# Side-chain changes in a minibinder against a Paenibacillaceae site-specific integrase

The target is a site-specific integrase from Paenibacillaceae.

Target sequence: MFFHNIQLYSDHPTLELAAFGLMLCLGLRIHEVANIRYQDIHVENRTISVFGKNEKSAILPLPDPLQNYFQKLVVNKSQDVHLFGNNSQSTIRKLRAQYKLYSFVSGWKYPGGPHLLRHTFISRLSERTDCPSQLLMYLARHDRPENTARYVHRSPNQLTRAVNKINY

Starting binder sequence: MAKLLMPALRRLIESDELSERGKKKARAILKKFEDAGDDVSERMIESGMEFIFAVLEELEKRQ

Folding the sequences together gives this model.
Amino acid sequence: MFFHNIQLYSDHPTLELAAFGLMLCLGLRIHEVANIRYQDIHVENRTISVFGKNEKSAILPLPDPLQNYFQKLVVNKSQDVHLFGNNSQSTIRKLRAQYKLYSFVSGWKYPGGPHLLRHTFISRLSERTDCPSQLLMYLARHDRPENTARYVHRSPNQLTRAVNKINY
Amino acid sequence: MAKLLMPALRRLIESDELSERGKKKARAILKKFEDAGDDVSERMIESGMEFIFAVLEELEKRQ
Repeated sequence: MFFHNIQLYSDHPTLELAAFGLMLCLGLRIHEVANIRYQDIHVENRTISVFGKNEKSAILPLPDPLQNYFQKLVVNKSQDVHLFGNNSQSTIRKLRAQYKLYSFVSGWKYPGGPHLLRHTFISRLSERTDCPSQLLMYLARHDRPENTARYVHRSPNQLTRAVNKINY
Repeated sequence: MAKLLMPALRRLIESDELSERGKKKARAILKKFEDAGDDVSERMIESGMEFIFAVLEELEKRQ
């Protein structure tokens, strides 16, 4: 519904599907999406580098539903240029406006903010009985950095399976 | 952005969320977008967004 309307009404559906897809399928915050650069997308490795609060970074699996979008977006590009816009604040404003419009057109009477996509990701991930709480903390990138190093040593396949098992 | 504002306006017009004055204003804005086609200016987009977001903010206050 929401993502279907991006296909219907967007001038740039691949770009917008990638941006909102990261919020829903990987739980990124809006400012994390706005700060993504072409060099942060590692299509060959199927990972993405995310820089969160206090410039702490994580290397996360790129969700399977988003692979083709990012393959199209980063072809022949590996540069220190922002993917979703040249100015972080204007990109955040644009994404907020787009979220509210797509949500309203999709039938939501009281659209909230884009953080609801991240909340959906965390909620769906936390409903899994096979998702350890430490893996949830790592994927959600909560403000507890002492646990980040432990997850950095986990198998990339374990992270990829967790992200791709979420039912949306 | 113009392609997304038009369906938002149509939904507002079709809903019971606006007064008749509000619907008349929404229809006027929608007609301006329809008449302009590909020539929609940034000022027109900004004006349409201001209207839509003002309505949506008011609806959120009523919940």

All structures and binding outcomes here come from computed predictions, not measurements.

## Round 1: p.Leu5Arg and p.Leu56Phe

The starting binder is the first template. Its Leu5, in helix 1, contacts target Leu101, and its Leu56, in helix 3, contacts target Lys100 and Phe104.

The predicted call on p.Leu5Arg with p.Leu56Phe is greatly reduced binding. No reliable complex emerges, and the template stays. Charge beside a leucine or extra bulk beside Phe104 could be responsible.

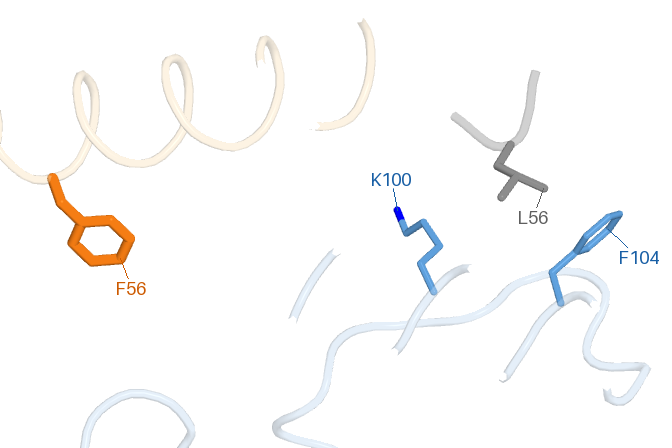
Superimposed on the template's pose, p.Leu56Phe is shown near target Lys100 and Phe104, with the old side chain gray, the new one orange and target residues blue. The close-ups each come from a single predicted structure, whose polar contacts are dashed; a bond that most other predictions lack is treated as absent in the text.

## Round 2: p.Leu12Val, p.Phe53Arg and p.Leu56Gln

Binder Leu12, in helix 1, meets target Phe104. In helix 3, Phe53 lies against target Ala97, Lys100 and Leu101, with Leu56 nearby.

Against the template, the variant is predicted to bind far more weakly. It has no dependable placement and is dropped. Shortening one hydrophobic side chain and making two polar probably erodes the cover over the target's helix.

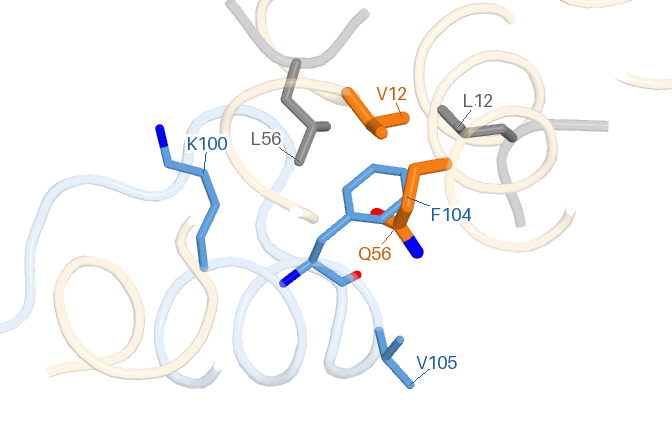
Superimposed on the template's pose, p.Leu12Val and p.Leu56Gln appear with target Lys100, Phe104 and Val105.

## Round 3: p.Ala8Asn

Binder Ala8, in helix 1, rests against target Phe104.

The p.Ala8Asn variant's modelled affinity is far lower than the template's, and the change is not kept. Its pose is too uncertain for contacts to explain the result. These particular surroundings may not accommodate a larger, polar side chain.

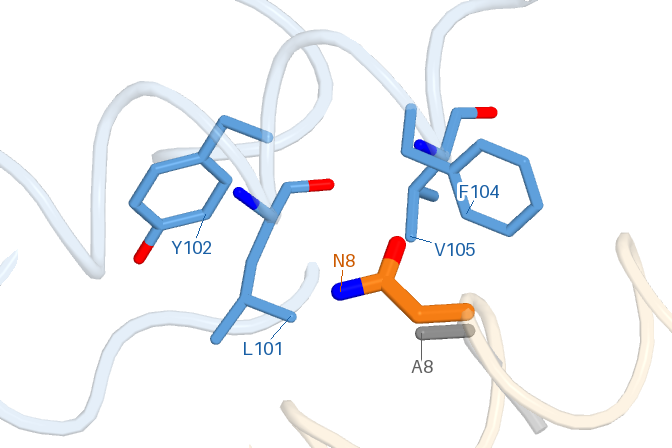
Superimposed on the template's pose, p.Ala8Asn appears with target Leu101, Tyr102, Phe104 and Val105.

## Round 4: p.Pro7Ile and p.Glu17Asp

Binder Pro7, in helix 1, contacts target Tyr9 and Val105. Loop residue Glu17 forms a salt bridge with target Lys109.

Swapping in both changes is expected to leave a weaker binder, so the template stands. Ile7 keeps proline's partners, but the shorter Asp17 scarcely reaches Lys109. Binder Arg11 also loses its hydrogen bond to the target Gly107 backbone, and binder Leu59 leaves target Tyr110. Losing the only salt bridge to Lys109 may matter, though neither change is isolated.

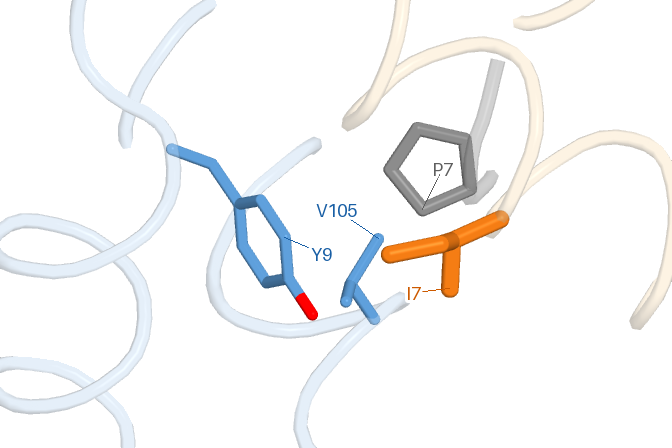
The change p.Pro7Ile is shown with target Tyr9 and Val105.

## Round 5: p.Pro7Met

Binder Pro7, between target Tyr9 and Val105, now changes alone.

Carrying p.Pro7Met, the binder is essentially unchanged in predicted binding, and the template remains. Met7 touches the same residues. Binder Arg11 trades its hold on target Gly107 for a hydrogen bond to the Val105 backbone, and Leu59 again leaves target Tyr110. Proline thus appears dispensable here.

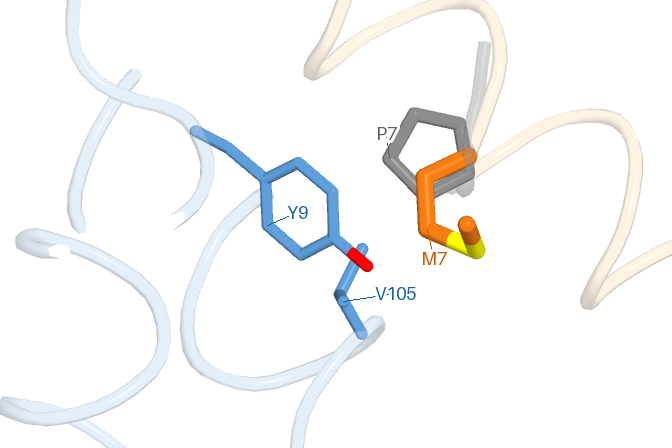
The change p.Pro7Met is shown with target Tyr9 and Val105.

## Round 6: p.Phe53Leu

Binder Phe53 sets its ring against target Ala97, Lys100 and Leu101.

The predicted call on p.Phe53Leu is enhanced binding, and this variant becomes the template. Leu53 keeps all those partners. Binder Met49 gains contact with target Leu101 and binder Glu60 hydrogen-bonds to the target Gly112 backbone, while Leu56 leaves target Lys100. The smaller hydrophobic side chain plausibly lets helix 3 settle more favorably.

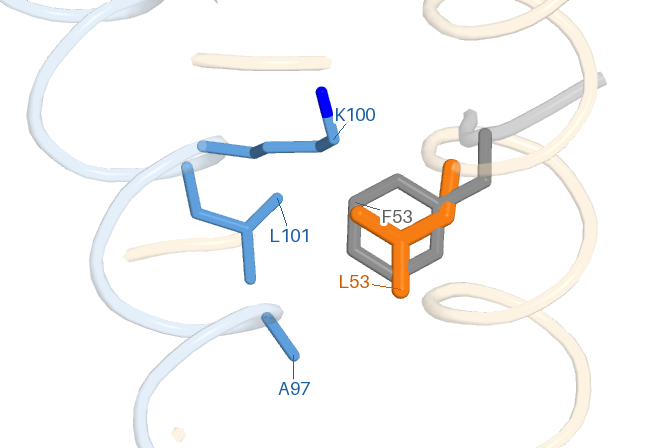
The change p.Phe53Leu is shown with target Ala97, Lys100 and Leu101.

## Round 7: p.Leu4Met, p.Met49Ile and p.Glu60Met

Binder Leu4, in helix 1, sits among target Tyr9, Leu101, Tyr102 and Val105. In helix 3, Met49 touches target Leu101, while Glu60 pairs with target Lys100, contacts Tyr110 and bonds to the Gly112 backbone.

Versus the template, predicted binding is much weaker. The variant lacks a credible pose and is discarded. Disturbing Leu4's hydrophobic niche is one possible cause, inseparable from the other changes.

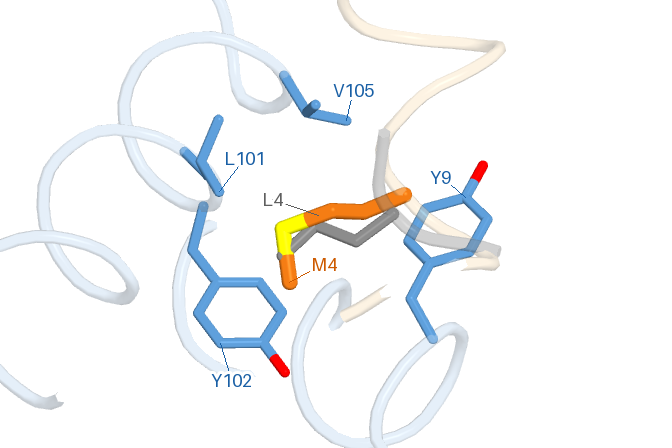
The change p.Leu4Met is shown with target Tyr9, Leu101, Tyr102 and Val105.

## Round 8: p.Lys3Ile, p.Pro7Tyr and p.Glu60Thr

In helix 1, binder Lys3 and Pro7 both touch target Tyr9, and Pro7 also meets Val105. Binder Glu60 links target Lys100, Tyr110 and Gly112.

The variant's computed affinity is far lower, and the template holds. Ile3 and Tyr7 keep the old partners, and Leu56 regains target Lys100. Thr60 exchanges glutamate's contacts for a hydrogen bond to the target Pro111 backbone. That exchange or tyrosine's bulk may contribute, but the contacts leave the size of the drop unexplained.

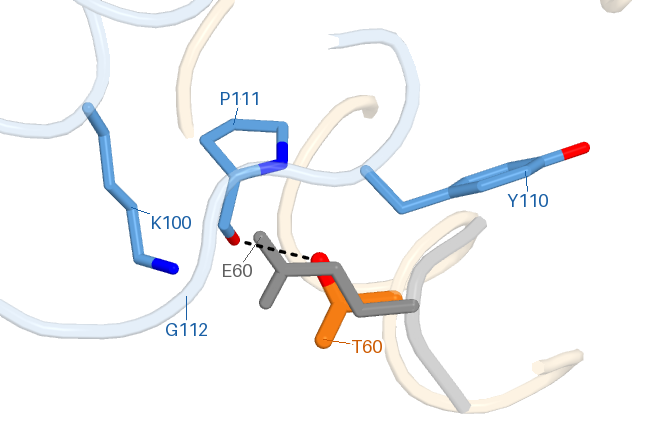
The change p.Glu60Thr is shown with target Lys100, Tyr110, Pro111 and Gly112.

## Round 9: p.Arg11Tyr and p.Glu60Arg

Binder Arg11, in helix 1, lies against target Phe104 and Gly107 and hydrogen-bonds to both backbones. Binder Glu60 holds its salt bridge with target Lys100.

Swapping in this pair is predicted to leave a much weaker binder, and neither change is kept. Tyr11 retains only the Phe104 side contact, and Arg60 merely grazes target Tyr110. Arginine can donate hydrogen bonds to exposed carbonyls where a helix ends, so losing it at position 11 is a plausible cost.

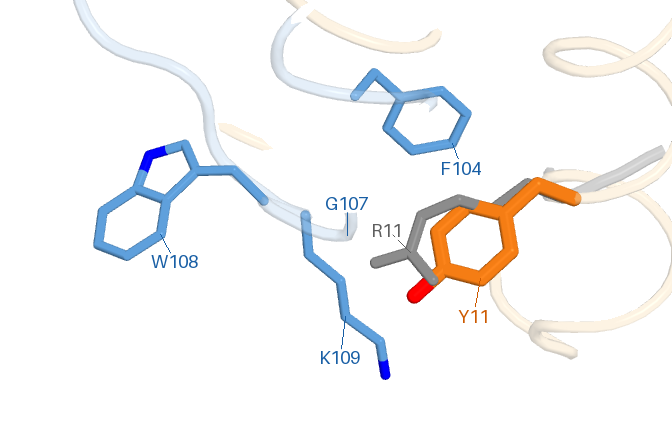
The change p.Arg11Tyr is shown with target Phe104, Gly107, Trp108 and Lys109.

## Round 10: p.Lys3Arg and p.Pro7Ala

Binder Lys3 contacts target Tyr9, and binder Pro7 contacts target Tyr9 and Val105.

Carrying both changes, the binder is improved in predicted binding and becomes the template. Arg3 stays against Tyr9 and adds a hydrogen bond to the target Leu8 backbone. Ala7 preserves proline's contacts. The new bond may help, as may alanine's better fit to helical geometry, but their shares are unknown.

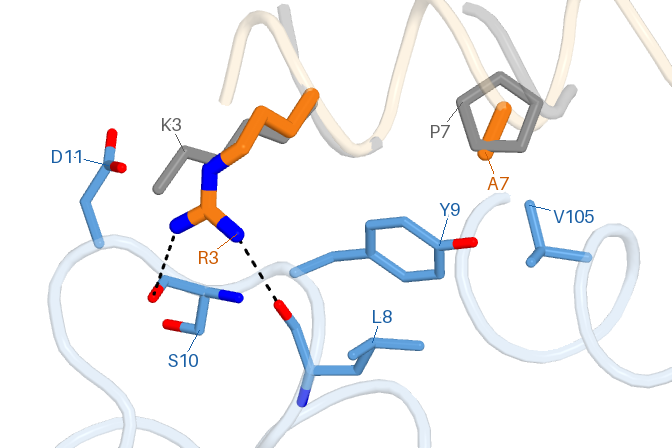
The changes p.Lys3Arg and p.Pro7Ala are shown with target Leu8, Tyr9, Ser10, Asp11 and Val105.

## Round 11: p.Ala8Asn, p.Ser15His and p.Lys25Arg

Binder Ala8 now only brushes target Leu101, Phe104 and Val105. Neither Ser15, in the loop, nor Lys25, in helix 2, steadily contacts the target.

The predicted call is enhanced binding, and all three changes enter the template. Asn8 fits against those three target residues and hydrogen-bonds to the Leu101 backbone. His15 reaches target Phe104 and Lys109, while Arg25 makes no steady contact. Binder Asp16 gains a salt bridge with Lys109, Glu17 hydrogen-bonds to target Tyr110, and Ala7 loses target Val105.

The more engaged loop and Asn8's bond probably contribute, though no change is isolated. The contrast with round 3 suggests that asparagine's value depends on the surrounding sequence.

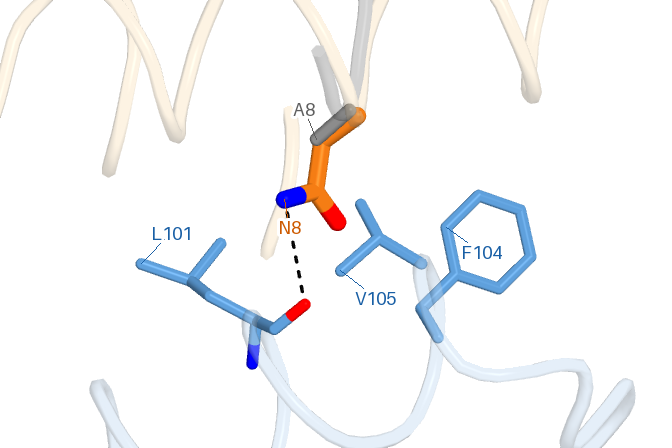
The change p.Ala8Asn is shown with target Leu101, Phe104 and Val105.

## Round 12: p.Ala7Met and p.Glu60Arg

Binder Ala7 touches target Tyr9, and Glu60 still engages target Lys100, Tyr110 and Gly112.

Against the template, the variant is predicted to be about equivalent, and it is not adopted. Met7 adds target Val105. Arg60 keeps Tyr110 but places positive charge near Lys100. Binder Leu59 regains Tyr110, and Arg11 shifts its backbone bonding from target Phe104 and Gly107 to Val105. Gains may offset losses. This tolerance of Arg60 points toward p.Arg11Tyr in round 9, although the templates differ.

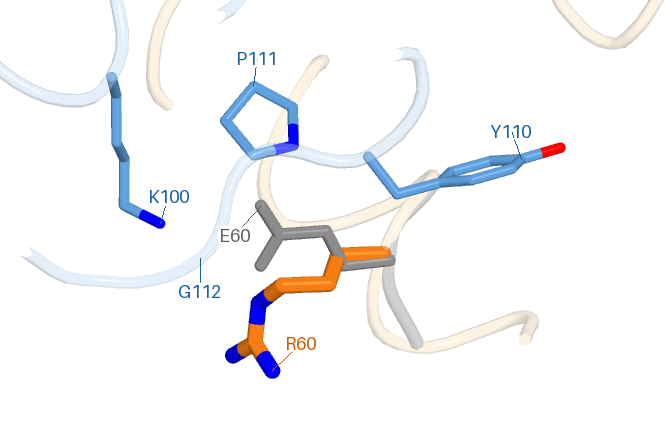
The change p.Glu60Arg is shown with target Lys100, Tyr110, Pro111 and Gly112.

## Round 13: p.Arg3Glu, p.Glu17Gln and p.Glu57Asn

Binder Arg3 engages target Leu8 and Tyr9, and Glu17 bonds to target Lys109 and Tyr110. Glu57, in helix 3, hardly reaches target Lys100.

Modelled affinity is about the same, so the template stays. Glu3 keeps only Tyr9, and Gln17 just skims Tyr110. However, Asn57 hydrogen-bonds to Lys100, and binder His15 and Leu59 gain Tyr110. These contacts may compensate, and binder Asp16, still paired with Lys109, may make Glu17 less necessary.

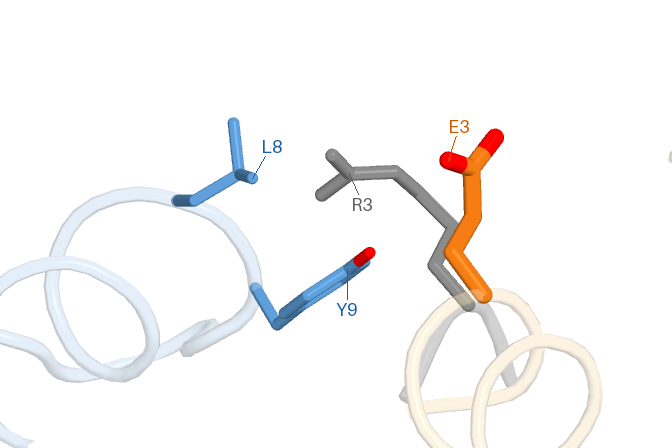
The change p.Arg3Glu is shown with target Leu8 and Tyr9.

## Round 14: p.Met49Phe

Binder Met49 makes only glancing contact with target Ala97 and Leu101.

Swapping in p.Met49Phe is expected to leave a weaker binder, and methionine is retained. Phe49 contacts both residues more fully, but binder Leu5 loses Leu101. The rigid ring may crowd a surface that the two binder helices share.

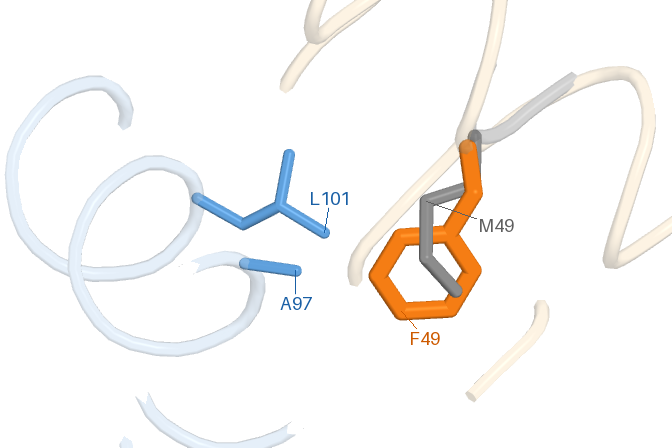
The change p.Met49Phe is shown with target Ala97 and Leu101.

## Round 15: p.Arg3Met, p.Leu12Trp and p.Met49Ile

Binder Arg3 engages target Leu8 and Tyr9, Leu12 rests on target Phe104, and Met49 borders target Ala97 and Leu101.

Carrying these changes, the binder is severely impaired in predicted binding. No trustworthy complex forms, and the template stands. Since round 13 tolerates losing Arg3, bulky Trp12 or branched Ile49 seems the likelier cause.

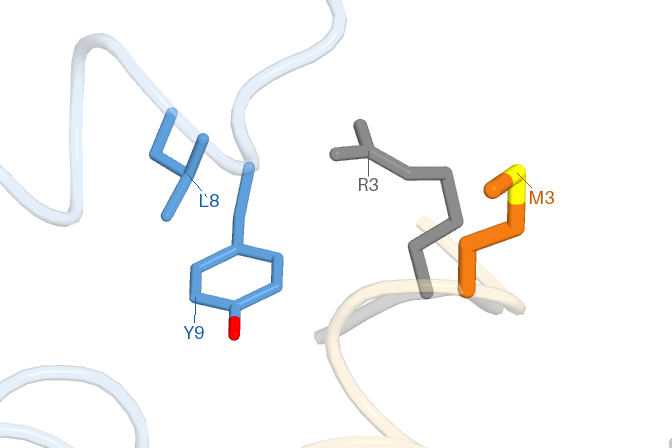
Superimposed on the template's pose, p.Arg3Met appears with target Leu8 and Tyr9.

## Round 16: p.Arg3His, p.Glu57Arg and p.Glu60Trp

Binder Arg3 bonds to the target Leu8 backbone. Glu57 lies near target Lys100, and Glu60 forms a salt bridge with it.

The predicted call is greatly reduced binding. The variant's placement is unreliable, and it is set aside. Removing both acids near Lys100 while adding positive charge and a large ring may be too much together.

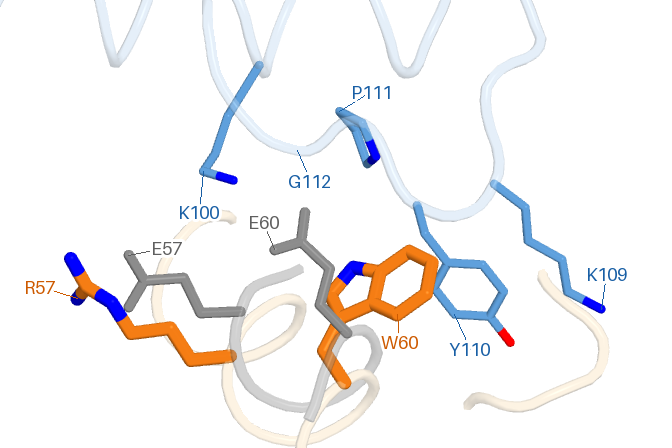
Superimposed on the template's pose, p.Glu60Trp and p.Glu57Arg appear with target Lys100, Lys109, Tyr110, Pro111 and Gly112.

## Round 17: p.Leu56Met and p.Glu60Phe

Binder Leu56 contacts target Phe104, and Glu60 engages target Lys100, Tyr110 and Gly112.

Versus the template, predicted binding is weaker, and the pair is not kept. Met56 retains Phe104, while Phe60 lies against target Phe104, Lys109, Tyr110 and Pro111. Binder His15, Asp16 and Glu17 all lose Lys109. The ring may gain its contacts by disrupting the loop's hold on that lysine.

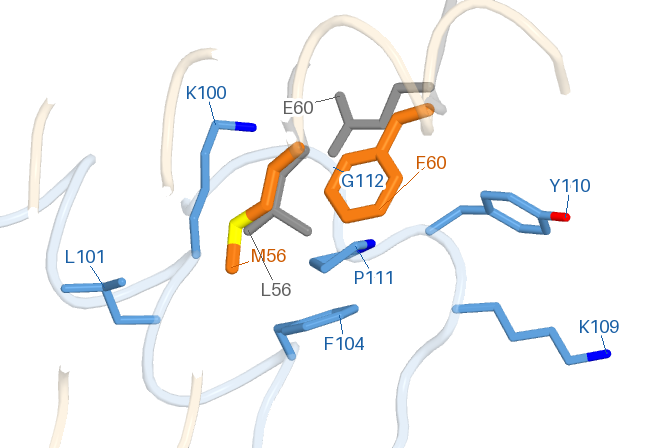
The changes p.Glu60Phe and p.Leu56Met are shown with target Lys100, Leu101, Phe104, Lys109, Tyr110, Pro111 and Gly112.

## The final design

The best design comes from round 11 and carries p.Lys3Arg, p.Pro7Ala, p.Ala8Asn, p.Ser15His, p.Lys25Arg and p.Phe53Leu. Its interface is modelled with confidence, and it is predicted to bind far better than the starting binder.

Final binder sequence: MARLLMANLRRLIEHDELSERGKKRARAILKKFEDAGDDVSERMIESGMEFILAVLEELEKRQ

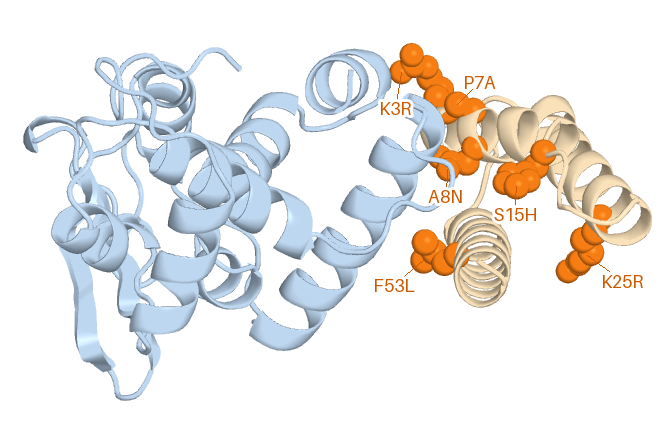
The whole final complex is shown with the target pale blue, the binder pale orange and side chains that differ from the start as orange spheres.

## What the predictions favor against this target

The predictions favor medium-sized hydrophobic side chains over the target's helical surface. Binder Leu4 sits among target Tyr9, Leu101 and Tyr102, while binder Leu5, Ile52 and Leu53 surround Leu101, and Leu12 and Leu56 cover Phe104. The clearest single-change evidence favors leucine over phenylalanine at position 53 and methionine over phenylalanine at 49.

Around this core, they favor polar side chains that reach the target's backbone: Arg11 at Phe104 and Gly107 and, in the later sequence context, Asn8 at Leu101. Binder His15, Asp16 and Glu17 suit the target's Lys109–Tyr110 loop. Binder Arg3 and Glu60 add bonds but can be replaced alongside other changes, and position 7 accepts alanine or methionine.

Variants that put charge or extra bulk on the hydrophobic leucines, place large rings at 11, 49 or 60, or leave target Lys109 without an acidic partner all fare worse in the predictions. Most of these carry several changes, so they mark combinations to avoid more firmly than individual residues.